Side-chain choices for a nanobody against a UspA family protein

The chemical problem at this site was to cover a shallow-looking mix of small hydrophobic and polar side chains, spread over a helix and a neighbouring strand, while giving the charged groups among them suitable partners. The target was a nucleotide-binding universal stress UspA family protein from Betaproteobacteria, possibly just one domain of it. Every structure and every change in binding described here came from computation, with nothing measured at the bench.

Target sequence: MHKILVAVDGSASALRALDAILARVADLKSGAELHLVNVQYPLHGEVASFIDAAQIKQYHQEEGDRALAEAVQKVAAAGVPYVAKVRVGRPEQSLLEYVKEQGCSEMVLGAQGVGSFSSMLMGSVATKILHVSPCPVLLVR

Starting nanobody: EVQLVESGGGLVQAGGSLRLSCVASGITSGLYNMAWYRQPPGNERDWVATIFGSLIFYADSVKGRFTVSRDNAKNTLYLQMNSLEPEDTATYYCWDSDNAIWGQGTLVTVSS

Backbone model:
């Protein structure tokens, strides 16, 4: 069973990355399990002081699920088993930790993130991950 | 430890109805991200339906005939199957997308 992490941040690039891996796993004989991961930045300290830990967790889960919804629909319709997770923290750190914790054999990223205005350069998350990833990384433009 | 146990499978004639249950045991905060899959005899597993938060998605082959629902008080996910056809014959599995756990499956046989 191949566990493949797909980073989902709501960008068109991330959704194209998902489409690319779905096309590839259709040919795998050993099966694949996709781990759709969205990383939320922590709430600002001032806002966090007005709500308790359970409310903070719920807020991040709801925002993350909103970011994941289109990806979940695509994976479900493709019939591929998947896990959908929301993590809170810095994207590059959270994704690398997820790979290690879950034993992912591959990571799939969009080359650019949400709101990127960089011309042809890779997004900052993708660049940082390529330097340190413990597993193969598929970048999709 | 989360465990999933399906039940409600059996033999039913074409055109009939059946309701499957998937009871989750262990620690869950709800049946938020769950799915139904089926494996016809001698074939690959097919996706049937997904519940993701308040969203529900269905495979085209079951739209209008199958309905997913959940009862969080009973930690139970349901699949109501109406207008059953012989091609619906399969072992039905529930899948917990939060814990990456499959149920054991329940066999549904639809006779013509």
């Amino acid at each position: 069973m191949h566990k493949i992490l797909v980073a989902v941040d709501g960008s068109a690039s991330a959704l194209r990355a998902l489409d690319a891996i779905l096309a590839r796993v259709a040919d795998l004989k050993s099966g694949a399990e996709l781990h759709l991961v969205n990383v939320q930045y922590p709430l600002h300290g001032e806002v966090a002081s007005f709500i308790d830990a359970a409310q903070i967790k719920q807020y991040h889960q709801e925002e993350g699920d909103r970011a994941l919804a289109e990806a979940v629909q695509k994976v479900a319709a493709a019939g591929v088993p998947y896990v959908a997770k929301v993590r809170v923290g810095r994207p590059e750190q959270s994704l690398l930790e997820y790979v290690k914790e879950q034993g992912c054999s591959e990571m799939v990223l969009g080359a650019q993130g949400v709101g990127s205005f960089s011309s042809m350069l890779m997004g900052s998350v993708a660049t940082k991950i390529l330097h340190v990833s413990p597993c193969p990384v598929l970048l999709v433009r | 430890e989360v465990q999933l146990v399906e039940s409600g499978g059996g033999l039913v004639q074409a055109g009939g109805s059946l309701r499957l249950s998937c009871v989750a045991s262990g620690i869950t905060s709800g049946l938020y991200n769950m799915a139904w899959y089926r494996q016809p005899p001698g074939n690959e597993r097919d996706w049937v339906a997904t519940i993701f938060g308040s969203l529900i998605f269905y495979a085209d082959s079951v739209k209008g005939r199958f309905t997913v629902s959940r009862d969080n008080a009973k930690n139970t996910l349901y699949l109501q199957m109406n207008s059953l056809e012989p091609e619906d014959t399969a072992t039905y599995y529930c899948w917990d997308s939060d814990n990456a756990i499959w149920g054991q499956g329940t066999l549904v046989t639809v006779s013509s």

Numbering runs sequentially along each chain and follows no antibody scheme. At the start, the nanobody's Tyr32, Phe52, Phe57 and Trp47 faced the target helix between Asp65 and Ala77. Its Trp95, Ser97 and Asp98 met the target strand from Tyr82 to Lys85. Each mutant was made from the working design, the best so far, and compared with it. All substitutions were in the nanobody.

(1) The first mutant combined Asn33Asp in CDR1, Gly53Ser in CDR2 and Ala100Leu in CDR3. Asn33 had only grazed target Ala84, Gly53 had no lasting contact, and Ala100 brushed target Glu33 and Val83. The modelled interaction got much stronger, and this became the working design. Asp33 hydrogen-bonded to target Tyr82, Ser53 to target Asp65, and Leu100 lay against the target's Glu33, Pro81, Tyr82 and Val83. The added hydroxyl and larger hydrophobic surface plausibly both helped, although this mutant could not apportion the credit.

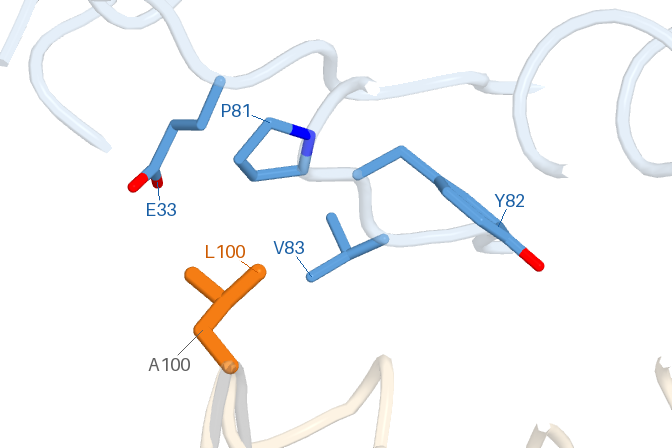
Ala100Leu beside target Glu33, Pro81, Tyr82 and Val83, with the old binder laid onto the new pose; in close-ups, old side chains are gray, new ones orange and target residues blue. Here and below, any dashes link polar atoms that lie close in one sampled model; the discussion ignores those that don't recur across predictions.

(2) Ile56Leu in CDR2 was paired with Leu100Lys. Ile56 had no persistent target contact, while Leu100 covered the patch around target Pro81 and Val83. This mutant was predicted to bind far worse and was dropped. Leu56 still made no regular contact. Lys100 formed a salt bridge with target Glu33 but left the rest of the patch, suggesting that an exposed ion pair was poor compensation for hydrophobic packing.

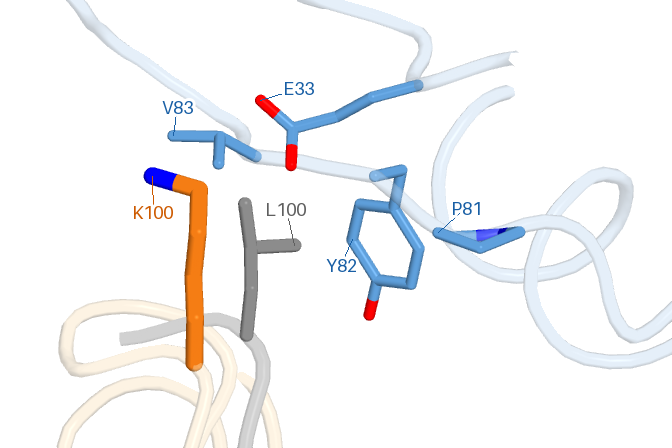
Leu100Lys with target Glu33, Pro81, Tyr82 and Val83.

(3) Phe52Tyr, Ser53Tyr and Ser97Trp came together. Phe52 had rested on the target's Asp65, Leu68, Ala69, Val72 and Ala84, Ser53 bonded to Asp65, and Ser97 bonded to the Tyr82 backbone. The calculation strongly disfavored the combination, so it was discarded. No reliable binding orientation emerged. Crowding was a reasonable guess with all three side chains enlarged, but none could be singled out.

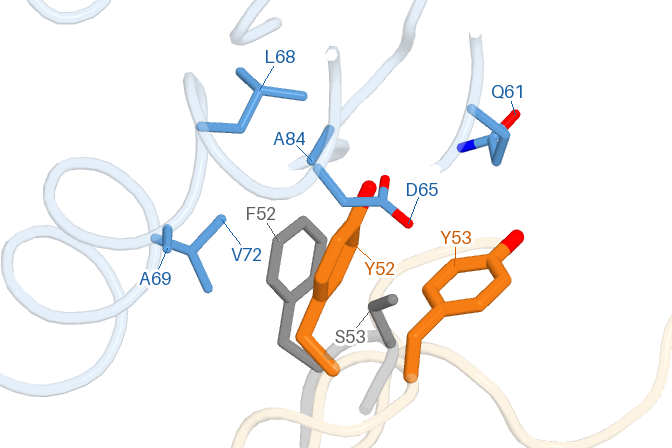
Phe52Tyr and Ser53Tyr laid onto the earlier design's pose, near target Asp65, Leu68, Ala69 and Val72.

(4) Leu55Ser changed a CDR2 residue that only skimmed target Ala69. The predicted effect was positive, and Ser55 joined the working design. Serine touched Ala69 just as lightly, so the contacts did not explain the gain. A small polar residue may simply have suited a position where leucine buried little against the target.

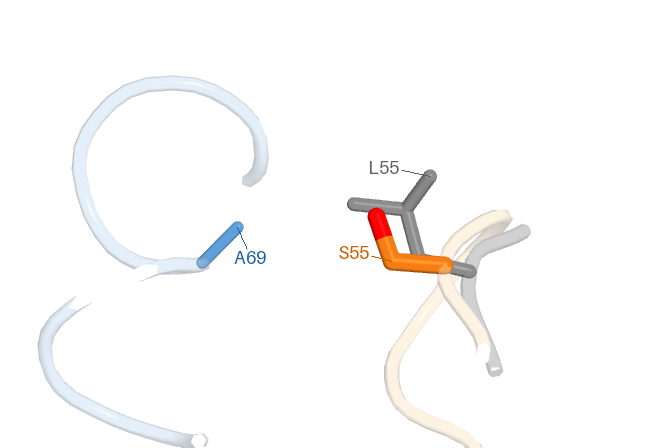
Leu55Ser next to target Ala69.

(5) Tyr32Pro replaced a CDR1 residue that hydrogen-bonded to target Gln61 and Asp65 and leaned on the latter. The modelled interaction became much weaker, and Tyr32 stayed. Proline held no lasting contact, and the nanobody's Asp33 and Ser97 also lost their hydrogen bonds to target Tyr82. Besides removing the hydroxyl, proline probably distorted the loop through its restricted backbone.

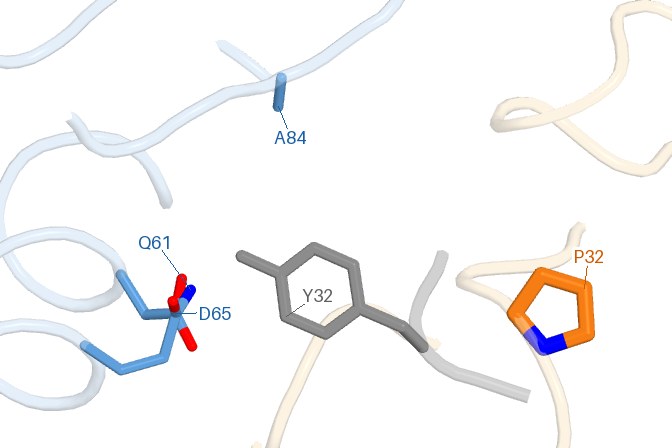
Tyr32Pro with target Gln61, Asp65 and Ala84.

(6) Asp33Asn and Asp98Asn turned two carboxylates into amides. Asp33 had bonded to target Tyr82, and Asp98 in CDR3 lay loosely along target Val83, Ala84 and Lys85. The mutant was predicted to bind better, and both substitutions were carried forward. The restored Asn33 kept the Tyr82 contacts, so these did not require a charge. Asn98 settled against Val83 and hydrogen-bonded to the Ala84 backbone. An amide can donate hydrogen bonds and is cheaper to bury than a carboxylate, which may have helped at either position.

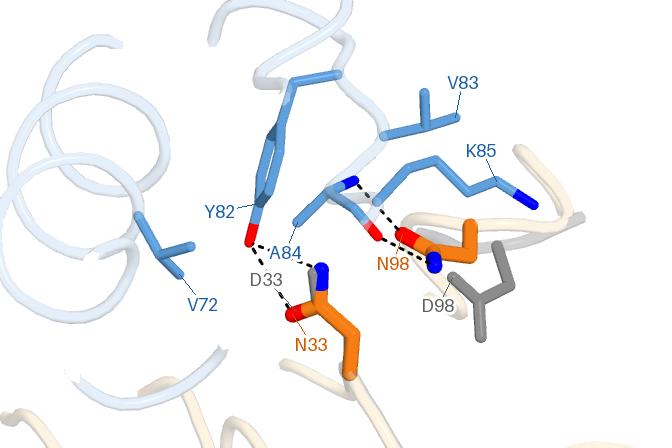
Asp33Asn and Asp98Asn near target Tyr82, Val83, Ala84 and Lys85.

(7) This mutant carried Phe52Trp, Phe57Asn and Asn98Ile. Phe52 sat over the patch around target Leu68 and Val72, Phe57 in CDR2 covered target Ala69 and Gln73, and Asn98 bonded to the target strand. The predicted effect was strongly negative, and none was kept. The model could not place the nanobody with confidence. A bulkier ring, a lost ring and a lost amide were all possible causes.

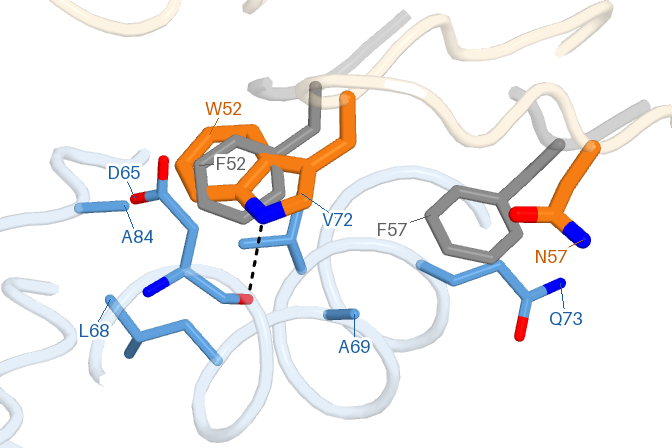
Phe52Trp and Phe57Asn with target Asp65, Leu68, Ala69, Val72, Gln73 and Ala84.

(8) Next came Asn33Asp, Ser53Thr and Ser97Asn. Asn33 and Ser97 both hydrogen-bonded to target Tyr82, and Ser53 to target Asp65. These were heavily disfavored by the calculation, leaving the working design unchanged. The complex had no dependable geometry. Since Asp33 had been accommodated earlier, suspicion fell more on the enlarged serines, though neither was isolated.

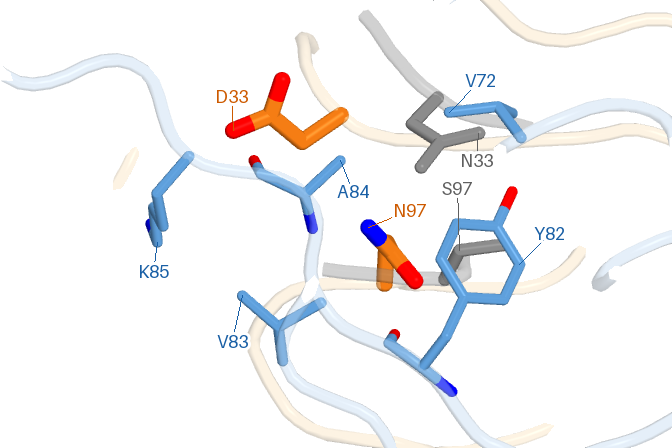
Ser97Asn and Asn33Asp near target Val72, Tyr82, Val83 and Ala84.

(9) Ser97Arg alone altered the small CDR3 residue that nestled against target Tyr82 and hydrogen-bonded to it. Predicted binding was far worse, so Ser97 was retained. The model again found no trustworthy arrangement. This time one substitution was responsible, probably because a long, charged side chain could not fit where serine had.

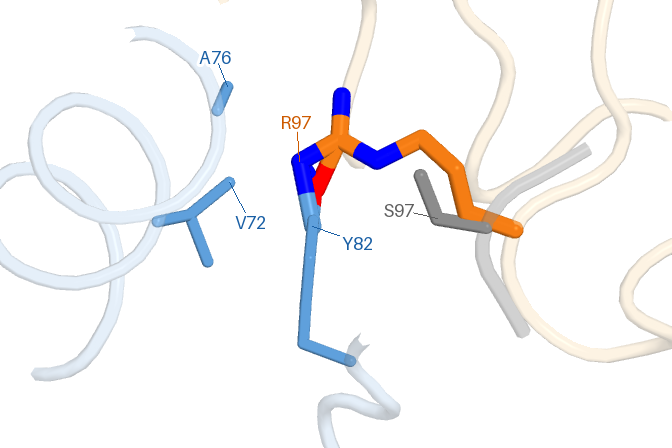
Ser97Arg with target Val72, Ala76 and Tyr82.

(10) Phe52Arg and Phe57Thr removed both CDR2 rings from the target helix, where they had covered the stretch from Asp65 to Gln73. The modelled interaction weakened greatly, and the pair was rejected. The nanobody adopted a different pose, with Arg52 hydrogen-bonding to target Ser49 and the Glu46 backbone and resting on Phe50, while Thr57 bonded to Glu46. The move suggested that one or both rings had anchored the original pose.

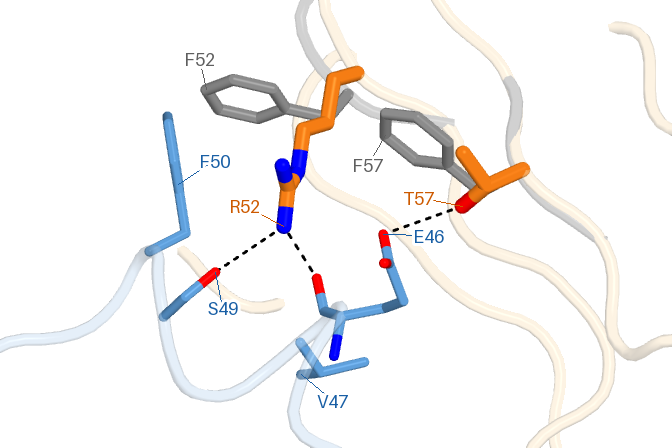
Phe52Arg and Phe57Thr near target Glu46, Val47, Ser49 and Phe50, with the old binder laid onto the new pose.

(11) Phe57Ser was combined with Leu100Glu. Phe57 had lain on target Ala69 and Gln73, and Leu100 on target Glu33, Pro81 and Val83. The calculation disfavored this mutant by a wide margin, and it was set aside. The pose shifted, leaving Ser57 in faint contact with target Ala76 and Tyr82. Glu100 made salt bridges with target Lys85 and Arg87 but also approached the like charge of target Glu101. The new ion pairs apparently could not replace the lost packing.

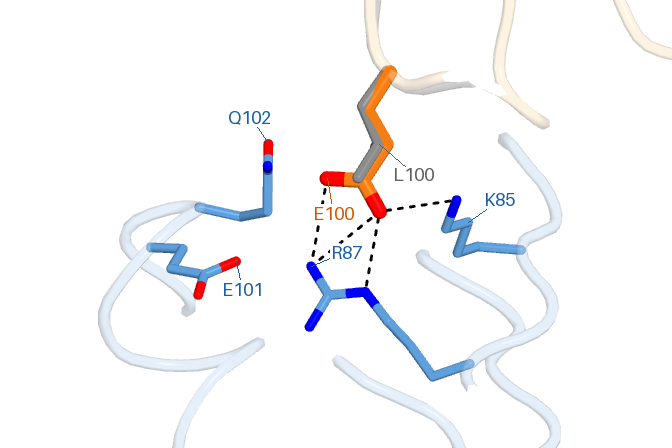
Leu100Glu with target Lys85, Arg87, Glu101 and Gln102, the old binder laid onto the new pose.

(12) Leu100Ser, on its own, shortened the side chain covering target Glu33, Pro81 and Val83. It was predicted to bind much worse, and leucine stayed. Ser100 hardly reached Glu33 and Val83, and the nanobody's Tyr37, Phe57 and Asn98 lost contacts too. This single substitution supported the inference that hydrophobic bulk here steadied the wider interface.

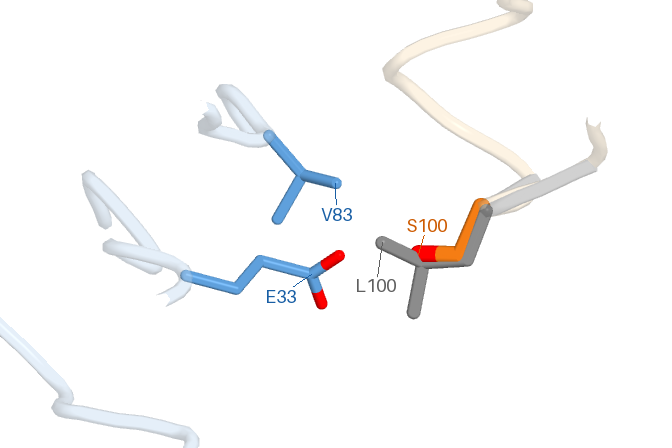
Leu100Ser beside target Glu33 and Val83, with the old binder laid onto the new pose.

(13) Asn98Phe replaced the amide that rested on target Val83 and bonded to the Ala84 backbone. The predicted effect was large and negative, so Asn98 was kept. Phe98 gave up both contacts and only brushed target Lys85. The strand's backbone seemed to need a compact hydrogen-bonding partner more than extra hydrophobic surface.

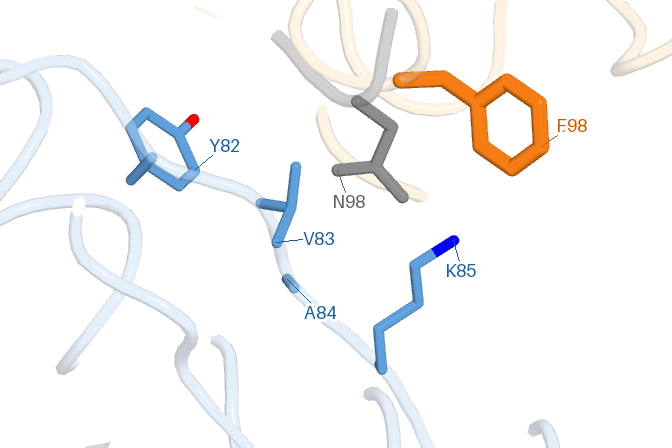
Asn98Phe along target Tyr82, Val83, Ala84 and Lys85.

(14) Ser53Val exchanged the residue hydrogen-bonded to target Asp65 for a branched hydrocarbon. The modelled interaction got far weaker, and the working design kept Ser53. Valine still touched Asp65 but could not bond to it, and the nanobody's Tyr32 and Asn98 also lost contacts. Covering a carboxylate without offering a donor was probably costly. Branching may also have mattered, since threonine had a hydroxyl yet was part of the disfavored mutant 8.

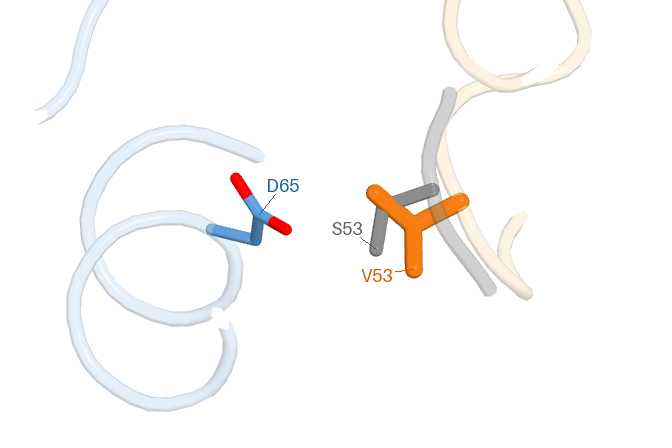
Ser53Val against target Asp65.

(15) Ser97Ile put a nonpolar side chain in place of the serine bonded to target Tyr82. The calculation strongly disfavored it, and it was not adopted. The pose shifted, Ile97 scarcely met Tyr82, and the nanobody's Tyr32 lost its hold on target Gln61 and Asp65. Every mutant with a larger residue at 97 had fared badly in the model, whatever its polarity, which pointed to limited room.

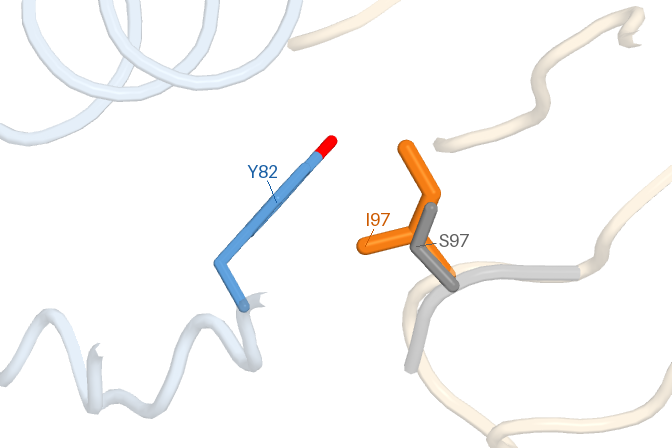
Ser97Ile near target Tyr82, with the old binder laid onto the new pose.

The best design overall was mutant 6, which differed from the start by Gly53Ser, Leu55Ser, Asp98Asn and Ala100Leu. It was predicted to bind far better than the starting nanobody, with a confidently modelled interface.

Final nanobody: EVQLVESGGGLVQAGGSLRLSCVASGITSGLYNMAWYRQPPGNERDWVATIFSSSIFYADSVKGRFTVSRDNAKNTLYLQMNSLEPEDTATYYCWDSNNLIWGQGTLVTVSS

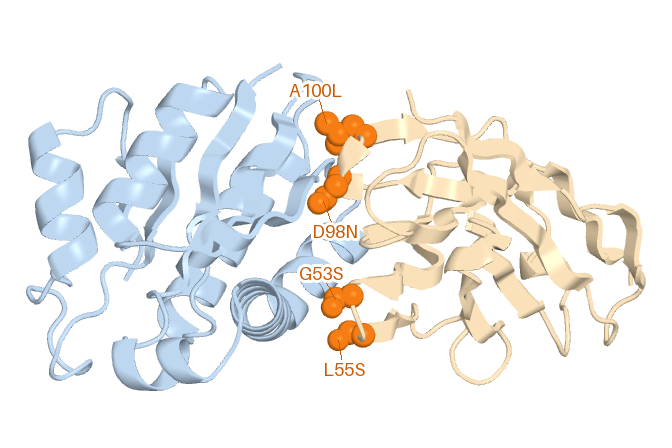
The whole final complex, with the target pale blue, the binder pale orange and side chains that differ from the start as orange spheres.

On the target helix, the predictions favored phenylalanines at nanobody positions 52 and 57, although these were only ever changed alongside other residues. Framework Trp47 and Tyr37, never varied, met the helix at target Ala76. Target Asp65 was best served by hydroxyl donors, Tyr32 and a small Ser53, while serine was preferred to leucine at the peripheral position 55.

Along the target strand, the predictions favored compact, neutral hydrogen-bonding residues, with Asn33 and Ser97 at Tyr82 and Asn98 at the Ala84 backbone. They also favored a hydrophobic Leu100 over target Pro81 and Val83. They argued against proline at 32, larger side chains at 53 and 97, bulky nonpolar ones at 98, and trading the packing at 100 for a small polar residue or a salt bridge.